Student: The surface this nanobody covers is a patch of strands and loops, rich in aspartate and glutamate, with a few aromatic rings. It belongs to a bacterial intein C-terminal splicing domain-containing protein.

The target sequence is: MDYYQIPSLSSVYLEDSYVLAIHEHDDRLVFDLDVVLTENHPFYNQPKEGEQYCYKRALLRFSGVSYIEWVHRRFVKFTDAAGESDYGNIDVFSKEGDCCALAGDWGEVKVKCSTIELTFVDYD

The starting nanobody is: EVQLVESGGGLVQAGGSLGLSCSASGLTFSNYRMGWYRQAPGKQREFVARIGPGGYAVYADTVKGRFTISRDNAKNTVYLQMNSLKPEDTAVYYCSSPGRRSPDYWGQGTLVTVSS

Here is the predicted structure of the unmutated complex.
């Protein structure tokens, strides 16, 4: 299924969102994101001057994790002209049952989890 | 100043192949996502393919299996190899690089005409 069919992710664009960090714990996998919001998102604001999208800092949390498999990892930072760094985008996010596969320039990971949530860190 | 310059467009018969190139200057190329878009007459510009700075490639469904995007970071160049071309592939092809949070950079385009 497509990620935007998950309620907490229905009003975001992960393919154009930036991965700032990835944290792995025994029972959790967390992506620290600069997430693109669509116009229907409750926290949506007009893009800032010079920005293409509305970006908000958020944590994509996979909880109740029973299985994590990294097919590969490549944690190389990419720095833009403004000096901001990231590990790339979430180019693939697929879900089948409780199994998710995510991929991008940072790698490819499969995770089996019970809960997927997006938690916003800063509002301004 | 960022400049993206496309080349390799032309006239080709259906079923044929054509390779496009895009040379980039004015940016640290190895840190930028690069992409190809196309616009047929009277239609909106549409996504064709993109490739991340680390080489992860994504394709529009209409070109999967026929087109291949690649990059050579040493030459600051992104490529689009187009095989099994169809008349529906006729368009101006644009090289693009999304800035982080900033508007995208665009080339001026190269015309590809696929004759039936």
């Amino acid at each position: 299924m497509d990620y935007y069919q998950i309620p907490s992710l229905s009003s975001v664009y992960l393919e154009d969102s930036y991965v700032l960090a990835i944290h792995e714990h025994d029972d959790r996998l967390v992506f620290d994101l600069d997430v693109v919001l669509t116009e229907n998102h409750p926290f949506y604001n007009q893009p800032k001057e010079g920005e293409q999208y509305c970006y908000k800092r958020a944590l994509l949390r996979f909880s109740g994790v029973s299985y994590i498999e990294w097919v590969h990892r490549r944690f190389v930072k990419f720095t833009d002209a403004a000096g901001e760094s990231d590990y790339g985008n979430i180019d693939v996010f697929s879900k089948e049952g409780d199994c998710c596969a995510l991929a991008g320039d940072w790698g490819e990971v499969k995770v089996k989890c019970s809960t997927i949530e997006l938690t916003f860190v800063d509002y301004d | 100043e960022v400049q993206l310059v496309e080349s390799g467009g032309g006239l080709v018969q259906a079923g044929g192949s054509l390779g496009l190139s895009c040379s980039a200057s004015g940016l640290t190329f190895s840190n930028y996502r690069m992409g190809w878009y196309r616009q047929a007459p009277g239609k909106q510009r549409e996504f064709v393919a993109r490739i991340g700075p680390g080489g992860y490639a994504v394709y529009a469904d209409t070109v999967k299996g026929r087109f291949t995007i690649s990059r050579d970071n040493a030459k600051n160049t992104v490529y689009l190899q187009m095989n099994s071309l169809k008349p529906e592939d006729t368009a101006v092809y644009y090289c693009s690089s999304p800035g982080r949070r900033s508007p995208d950079y665009w080339g001026q385009g190269t015309l590809v005409t696929v004759s039936s």

How should I read the comparisons?

Tutor: All structures and binding changes come from a model's assessment of each variant's interface, not from measurement. Numbering is sequential along each chain rather than by an antibody scheme, and mutations are always in the binder.

Student: The first round changes tyrosine 56 to leucine and serine 102 to valine. What happens?

Tutor: Tyr56, in the CDR2 loop, rests against target Asp91, Val92, Ala103, Gly104 and Asp105, while Ser102, in CDR3, only grazes the target. Computed binding goes down sharply. The model finds no reliable placement, perhaps because leucine cannot cover what the flat ring does.

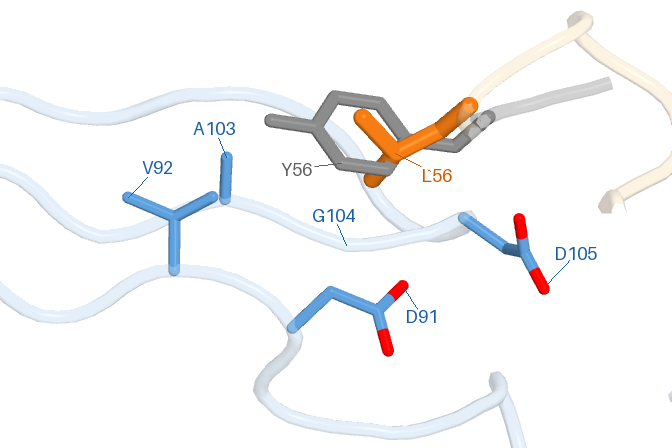
Tyrosine 56 to leucine, with the old side chain gray, the new one orange, and target residues including Asp91 and Asp105 blue. These views use one predicted model apiece and draw its polar contacts as dashes; only those that persist from model to model count as bonds in the text.

Student: What about tyrosine 32 to tryptophan with glycine 99 to leucine?

Tutor: Tyr32, in CDR1, has no lasting contact, and Gly99, in CDR3, brushes target Tyr18. The pair is computed to be unfavorable. Trp32 reaches target Ala81 and binder Arg100 gains a salt bridge to target Asp34, so the contacts don't explain the decline.

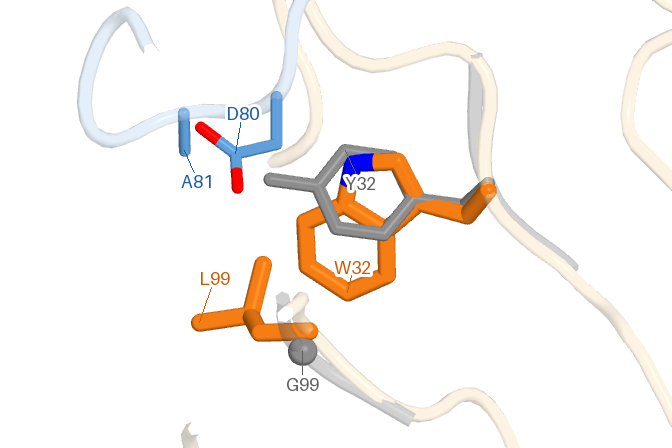
Tyrosine 32 to tryptophan and glycine 99 to leucine, with target Asp80 and Ala81.

Student: And tyrosine 56 to glutamine with aspartate 104 to serine?

Tutor: Tyr56 has its broad footprint, whereas binder Asp104 just skims target Gln52. This is predicted to diminish binding greatly. No clear pose emerges, and losing the ring is again the likelier cause.

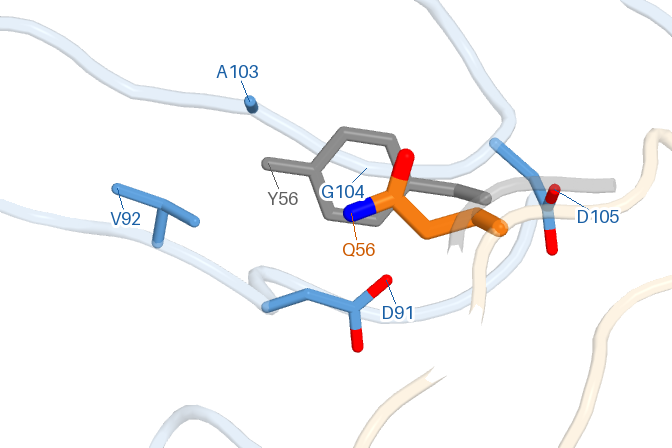
Tyrosine 56 to glutamine, with target Asp91, Val92 and Asp105.

Student: Glycine 52 to threonine and glycine 54 to leucine?

Tutor: In CDR2, Gly52 grazes target Asp105, and Gly54's backbone hydrogen-bonds to it. The calculation strongly disfavors the pair. Placement is uncertain; this turn may need glycine's small size or flexibility.

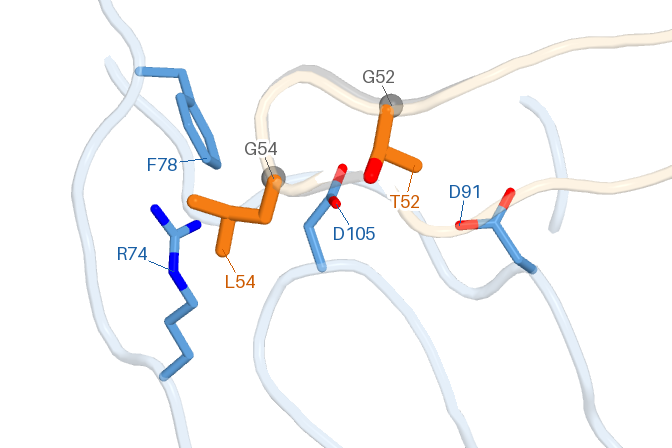
Glycine 52 to threonine and glycine 54 to leucine, overlaid on the earlier pose beside target Arg74, Phe78 and Asp105.

Student: How do asparagine 31 to threonine and tyrosine 32 to proline fare?

Tutor: Asn31 hydrogen-bonds to the backbone of target Thr79, while Tyr32 lacks a steady partner. Computed binding goes down. Without a dependable structure, a lost bond or a proline-distorted CDR1 is only a guess.

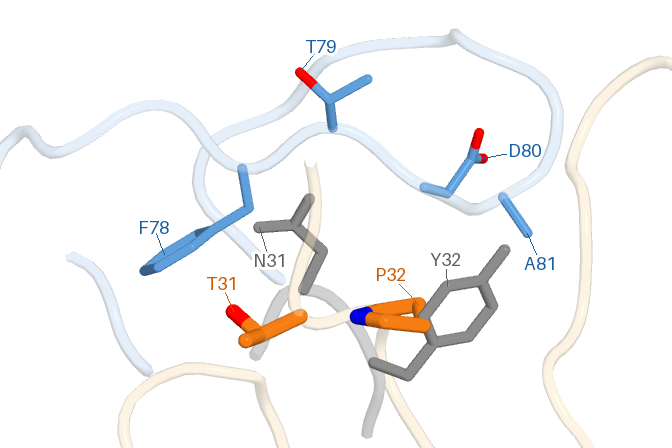
Asparagine 31 to threonine and tyrosine 32 to proline, with target Phe78 through Ala81.

Student: Glycine 54 to aspartate with tyrosine 56 to arginine?

Tutor: Both original residues hold target Asp105 through their backbones. The change is predicted to diminish binding. Its contacts are unresolved, though the new aspartate could repel Asp105, and the ring is gone too.

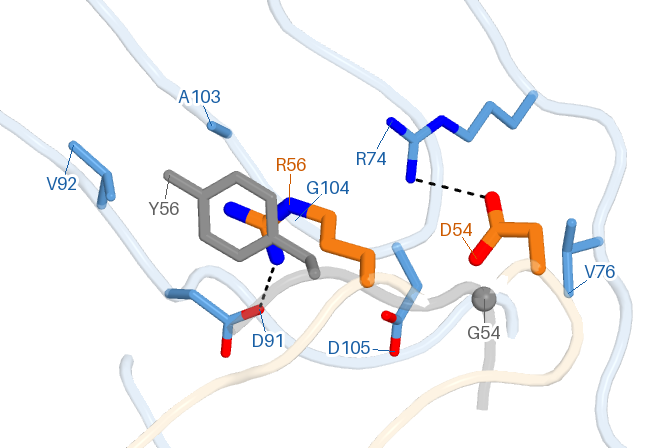
Glycine 54 to aspartate and tyrosine 56 to arginine, with target Arg74, Asp91 and Asp105.

Student: What of arginine 50 to lysine and arginine 100 to tyrosine?

Tutor: Arg50 forms a salt bridge with target Asp91; Arg100 forms one with target Asp86 and lies against Asp80. The calculation disfavors this variant and cannot place it confidently. Removing a positive charge among acids is a plausible cost.

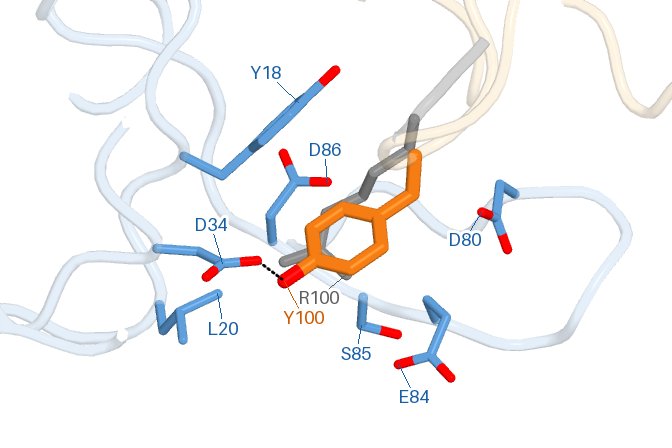
Arginine 100 to tyrosine, with target Asp34, Asp80 and Asp86.

Student: And glycine 99 to leucine with aspartate 104 to asparagine?

Tutor: The originals only brush target Tyr18 and Gln52, respectively. Computed binding goes up, so this replaces the starting nanobody as the best design so far. Neither new residue makes firm contact, but binder Tyr32 and Arg100 gain packing and a salt bridge, respectively, with target Asp80, and binder Pro103 meets target Gln52. Shedding a negative charge near an acidic surface may help, though neither mutation is tested alone.

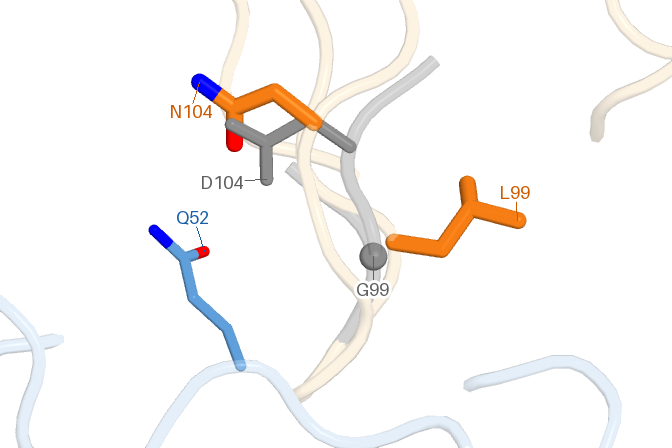
Glycine 99 to leucine and aspartate 104 to asparagine, with target Gln52.

Student: From there, proline 53 to methionine and arginine 100 to phenylalanine?

Tutor: Pro53 sits against target Phe78 and Asp105, and Arg100 now pairs with target Asp80, Glu84 and Asp86. This is computed to be very unfavorable. There is no trustworthy pose, possibly because phenylalanine cannot replace those salt bridges.

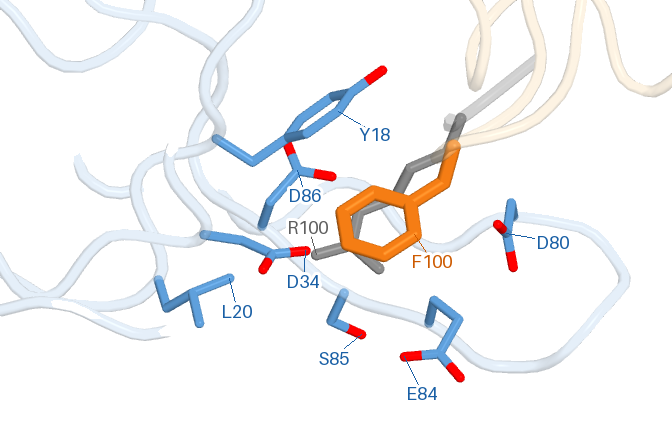
Arginine 100 to phenylalanine, with target Asp80, Glu84 and Asp86.

Student: Tyrosine 32 to phenylalanine with serine 102 to arginine?

Tutor: Tyr32 now touches target Asp80 and hydrogen-bonds to Ala81's backbone; Ser102 skims target Gly50 and Gln52. Computed binding goes down. Phe32 loses steady contact, perhaps for want of the hydroxyl, Arg102 gains nothing, and binder Arg100 stops packing against target Asp86.

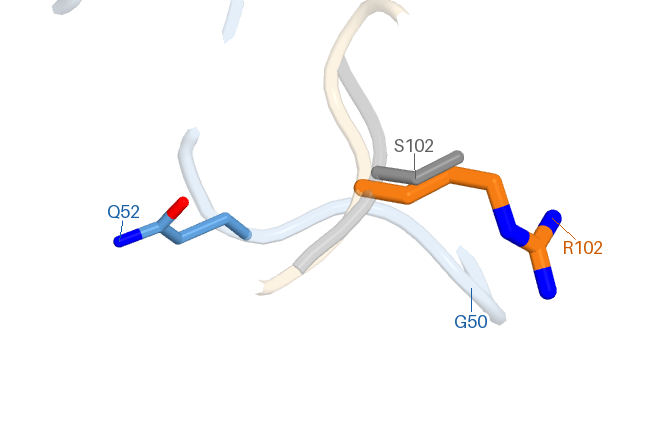
Serine 102 to arginine, with target Gly50 and Gln52.

Student: How about glycine 54 to tryptophan and arginine 101 to leucine?

Tutor: Gly54 bonds to target Asp105, while Arg101 forms salt bridges with target Asp34, Glu51 and Glu84 and leans on Tyr55. The pair is predicted to diminish binding severely. The pose is unsettled; crowding in CDR2 and lost charge in CDR3 could each contribute.

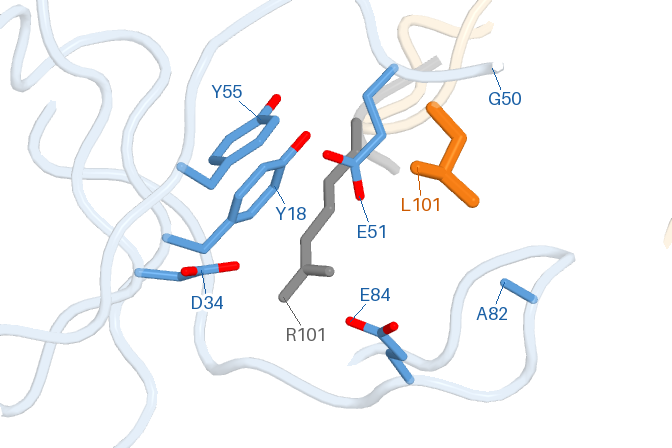
Arginine 101 to leucine, with target Asp34, Glu51 and Glu84.

Student: Proline 53 to phenylalanine with arginine 101 to lysine?

Tutor: Pro53 still meets target Phe78 and Asp105, and Arg101 that acidic cluster. Computed binding goes down steeply. With no convincing placement, this round alone cannot separate the two mutations.

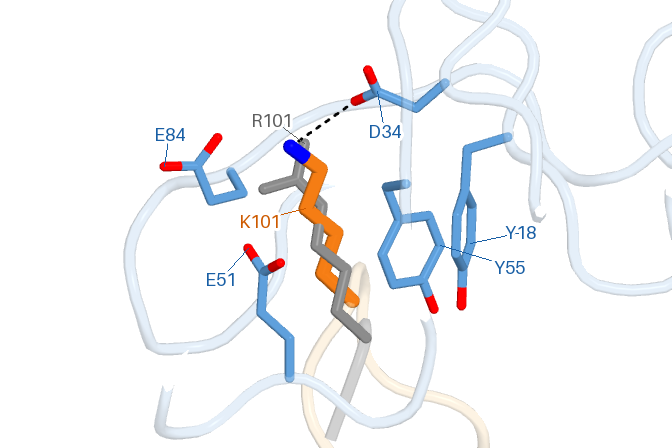
Arginine 101 to lysine, with target Asp34, Glu51 and Glu84.

Student: And arginine 50 to lysine with arginine 101 to lysine?

Tutor: Arg50 pairs with target Asp91, and Arg101 with the same cluster. This is favored by the calculation and becomes the best design so far. Lys50 keeps its salt bridge. Lys101 keeps the one to target Asp34, which binder Arg100 now joins, and nestles against target Tyr18, Glu51 and Tyr55. Preserving charge seems sufficient here, which points to binder Tyr100 and Phe53 as the trouble in the earlier lysine variants.

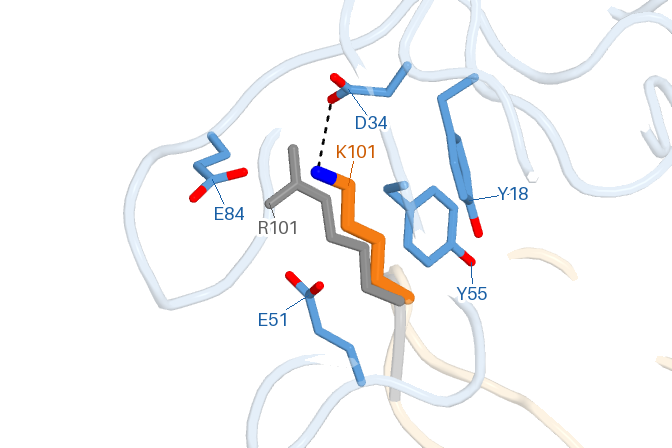
Arginine 101 to lysine, with target Tyr18, Asp34 and Tyr55.

Student: What follows from proline 53 to serine and asparagine 104 to glutamine?

Tutor: Pro53 rests on target Phe78, and Asn104 grazes target Gln52. The result is strongly disfavored by the calculation. Ser53 hydrogen-bonds to target Asp105, but Gln104 has no stable partner. Lost packing on target Phe78, along with neighboring bonds to target Arg74 and Ser85, may outweigh the gain.

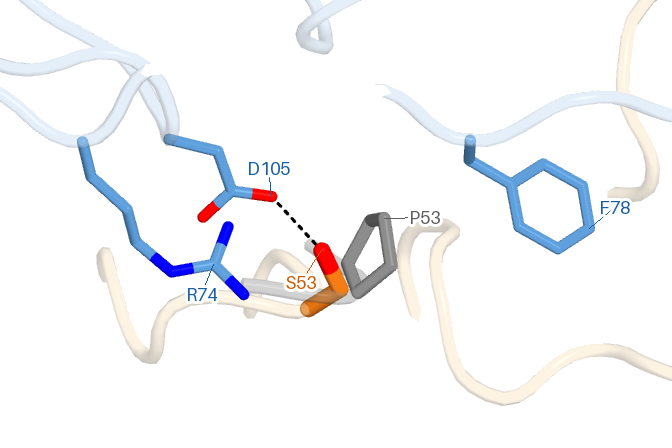
Proline 53 to serine, with target Arg74, Phe78 and Asp105.

Student: Arginine 100 to threonine with proline 103 to serine?

Tutor: Arg100 bridges target Asp34 and Asp86, and Pro103 lies against target Glu51 and Gln52. Computed binding goes far down. No reliable pose remains, plausibly because threonine lacks arginine's reach and charge.

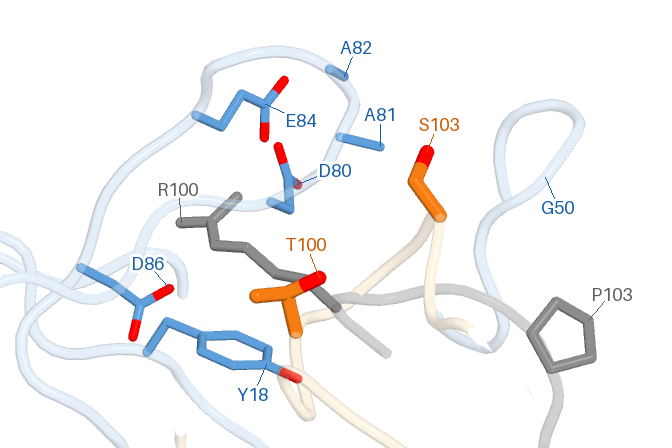
Arginine 100 to threonine and proline 103 to serine, with target Gly50, Asp80 and Asp86.

Student: Proline 53 to glutamate and valine 58 to alanine?

Tutor: Pro53 contacts target Phe78, and Val58 target Asp91. This is computed to be highly unfavorable. Placement is doubtful; glutamate may be repelled by nearby acids, and alanine offers less packing.

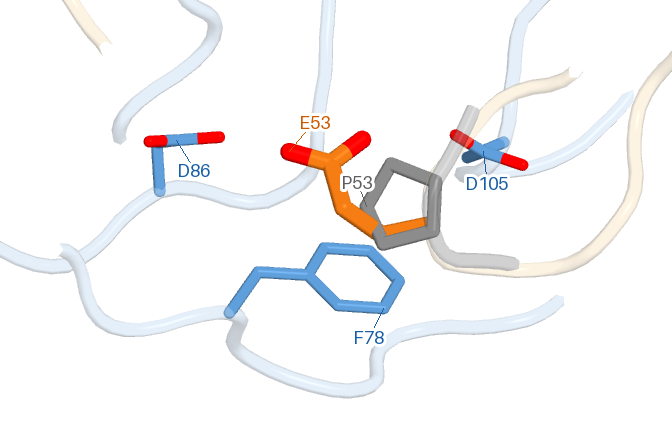
Proline 53 to glutamate, with target Phe78, Asp86 and Asp105.

Student: And proline 53 to arginine with lysine 101 to arginine?

Tutor: Pro53 touches target Phe78, and Lys101 pairs with target Asp34. The combination is predicted to boost binding and is kept. Arg53 retains the Phe78 contact, adding a salt bridge to target Asp86 and a backbone hydrogen bond to Asp105. Arg101 again bridges target Asp34, Glu51 and Glu84, although binder Asn31 and Tyr32 lose their hydrogen bonds. Unlike methionine, phenylalanine, serine or glutamate, arginine at 53 offers both packing and positive charge, a likely advantage that no round isolates.

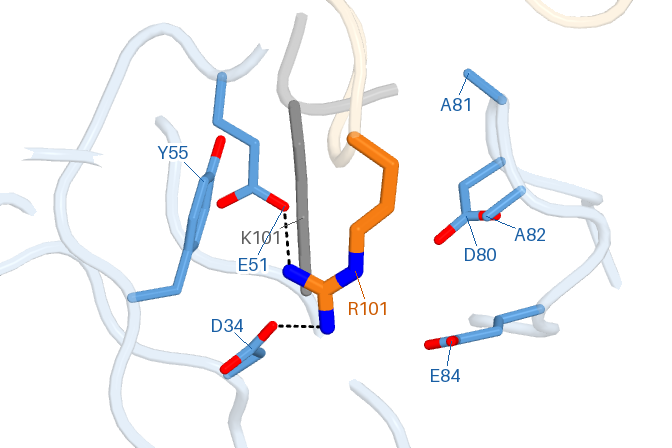
Lysine 101 to arginine, with target Asp34, Glu51, Asp80 and Glu84.

Student: Which design is best overall?

Tutor: That one, with computed binding far above the start. It differs by Lys50, Arg53, Leu99 and Asn104, and its interface is confidently predicted.

Its sequence is: EVQLVESGGGLVQAGGSLGLSCSASGLTFSNYRMGWYRQAPGKQREFVAKIGRGGYAVYADTVKGRFTISRDNAKNTVYLQMNSLKPEDTAVYYCSSPLRRSPNYWGQGTLVTVSS

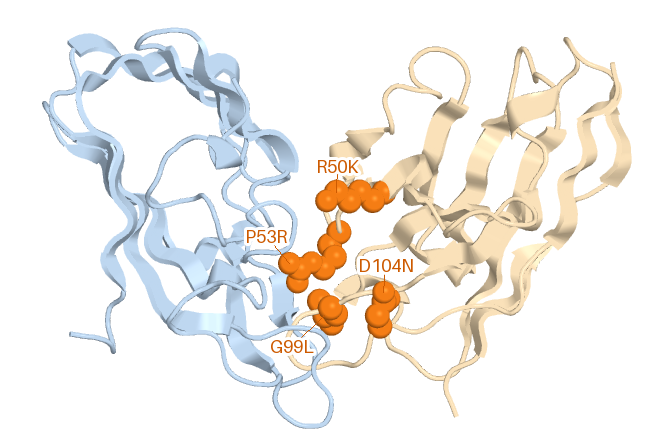
The final complex, with the target pale blue, the binder pale orange and side chains that differ from the start as orange spheres.

Student: So what does this target want from a binder?

Tutor: The predictions favor long, positive side chains facing its acids: binder Arg33 toward target Asp16, Arg53 toward target Asp86, and Arg100 toward target Asp34 and Asp80. Either lysine or arginine can serve at binder positions 50 and 101. They also favor keeping CDR2's glycines, Tyr56's ring and Val58 around target Asp91 and Asp105, and pairing Leu99 with neutral Asn104 in CDR3. Because mutations come in pairs, individual roles are inferred, but the predictions argue against adding acids to CDR2, enlarging binder Gly54, replacing Tyr56, or removing the charge at binder positions 100 and 101.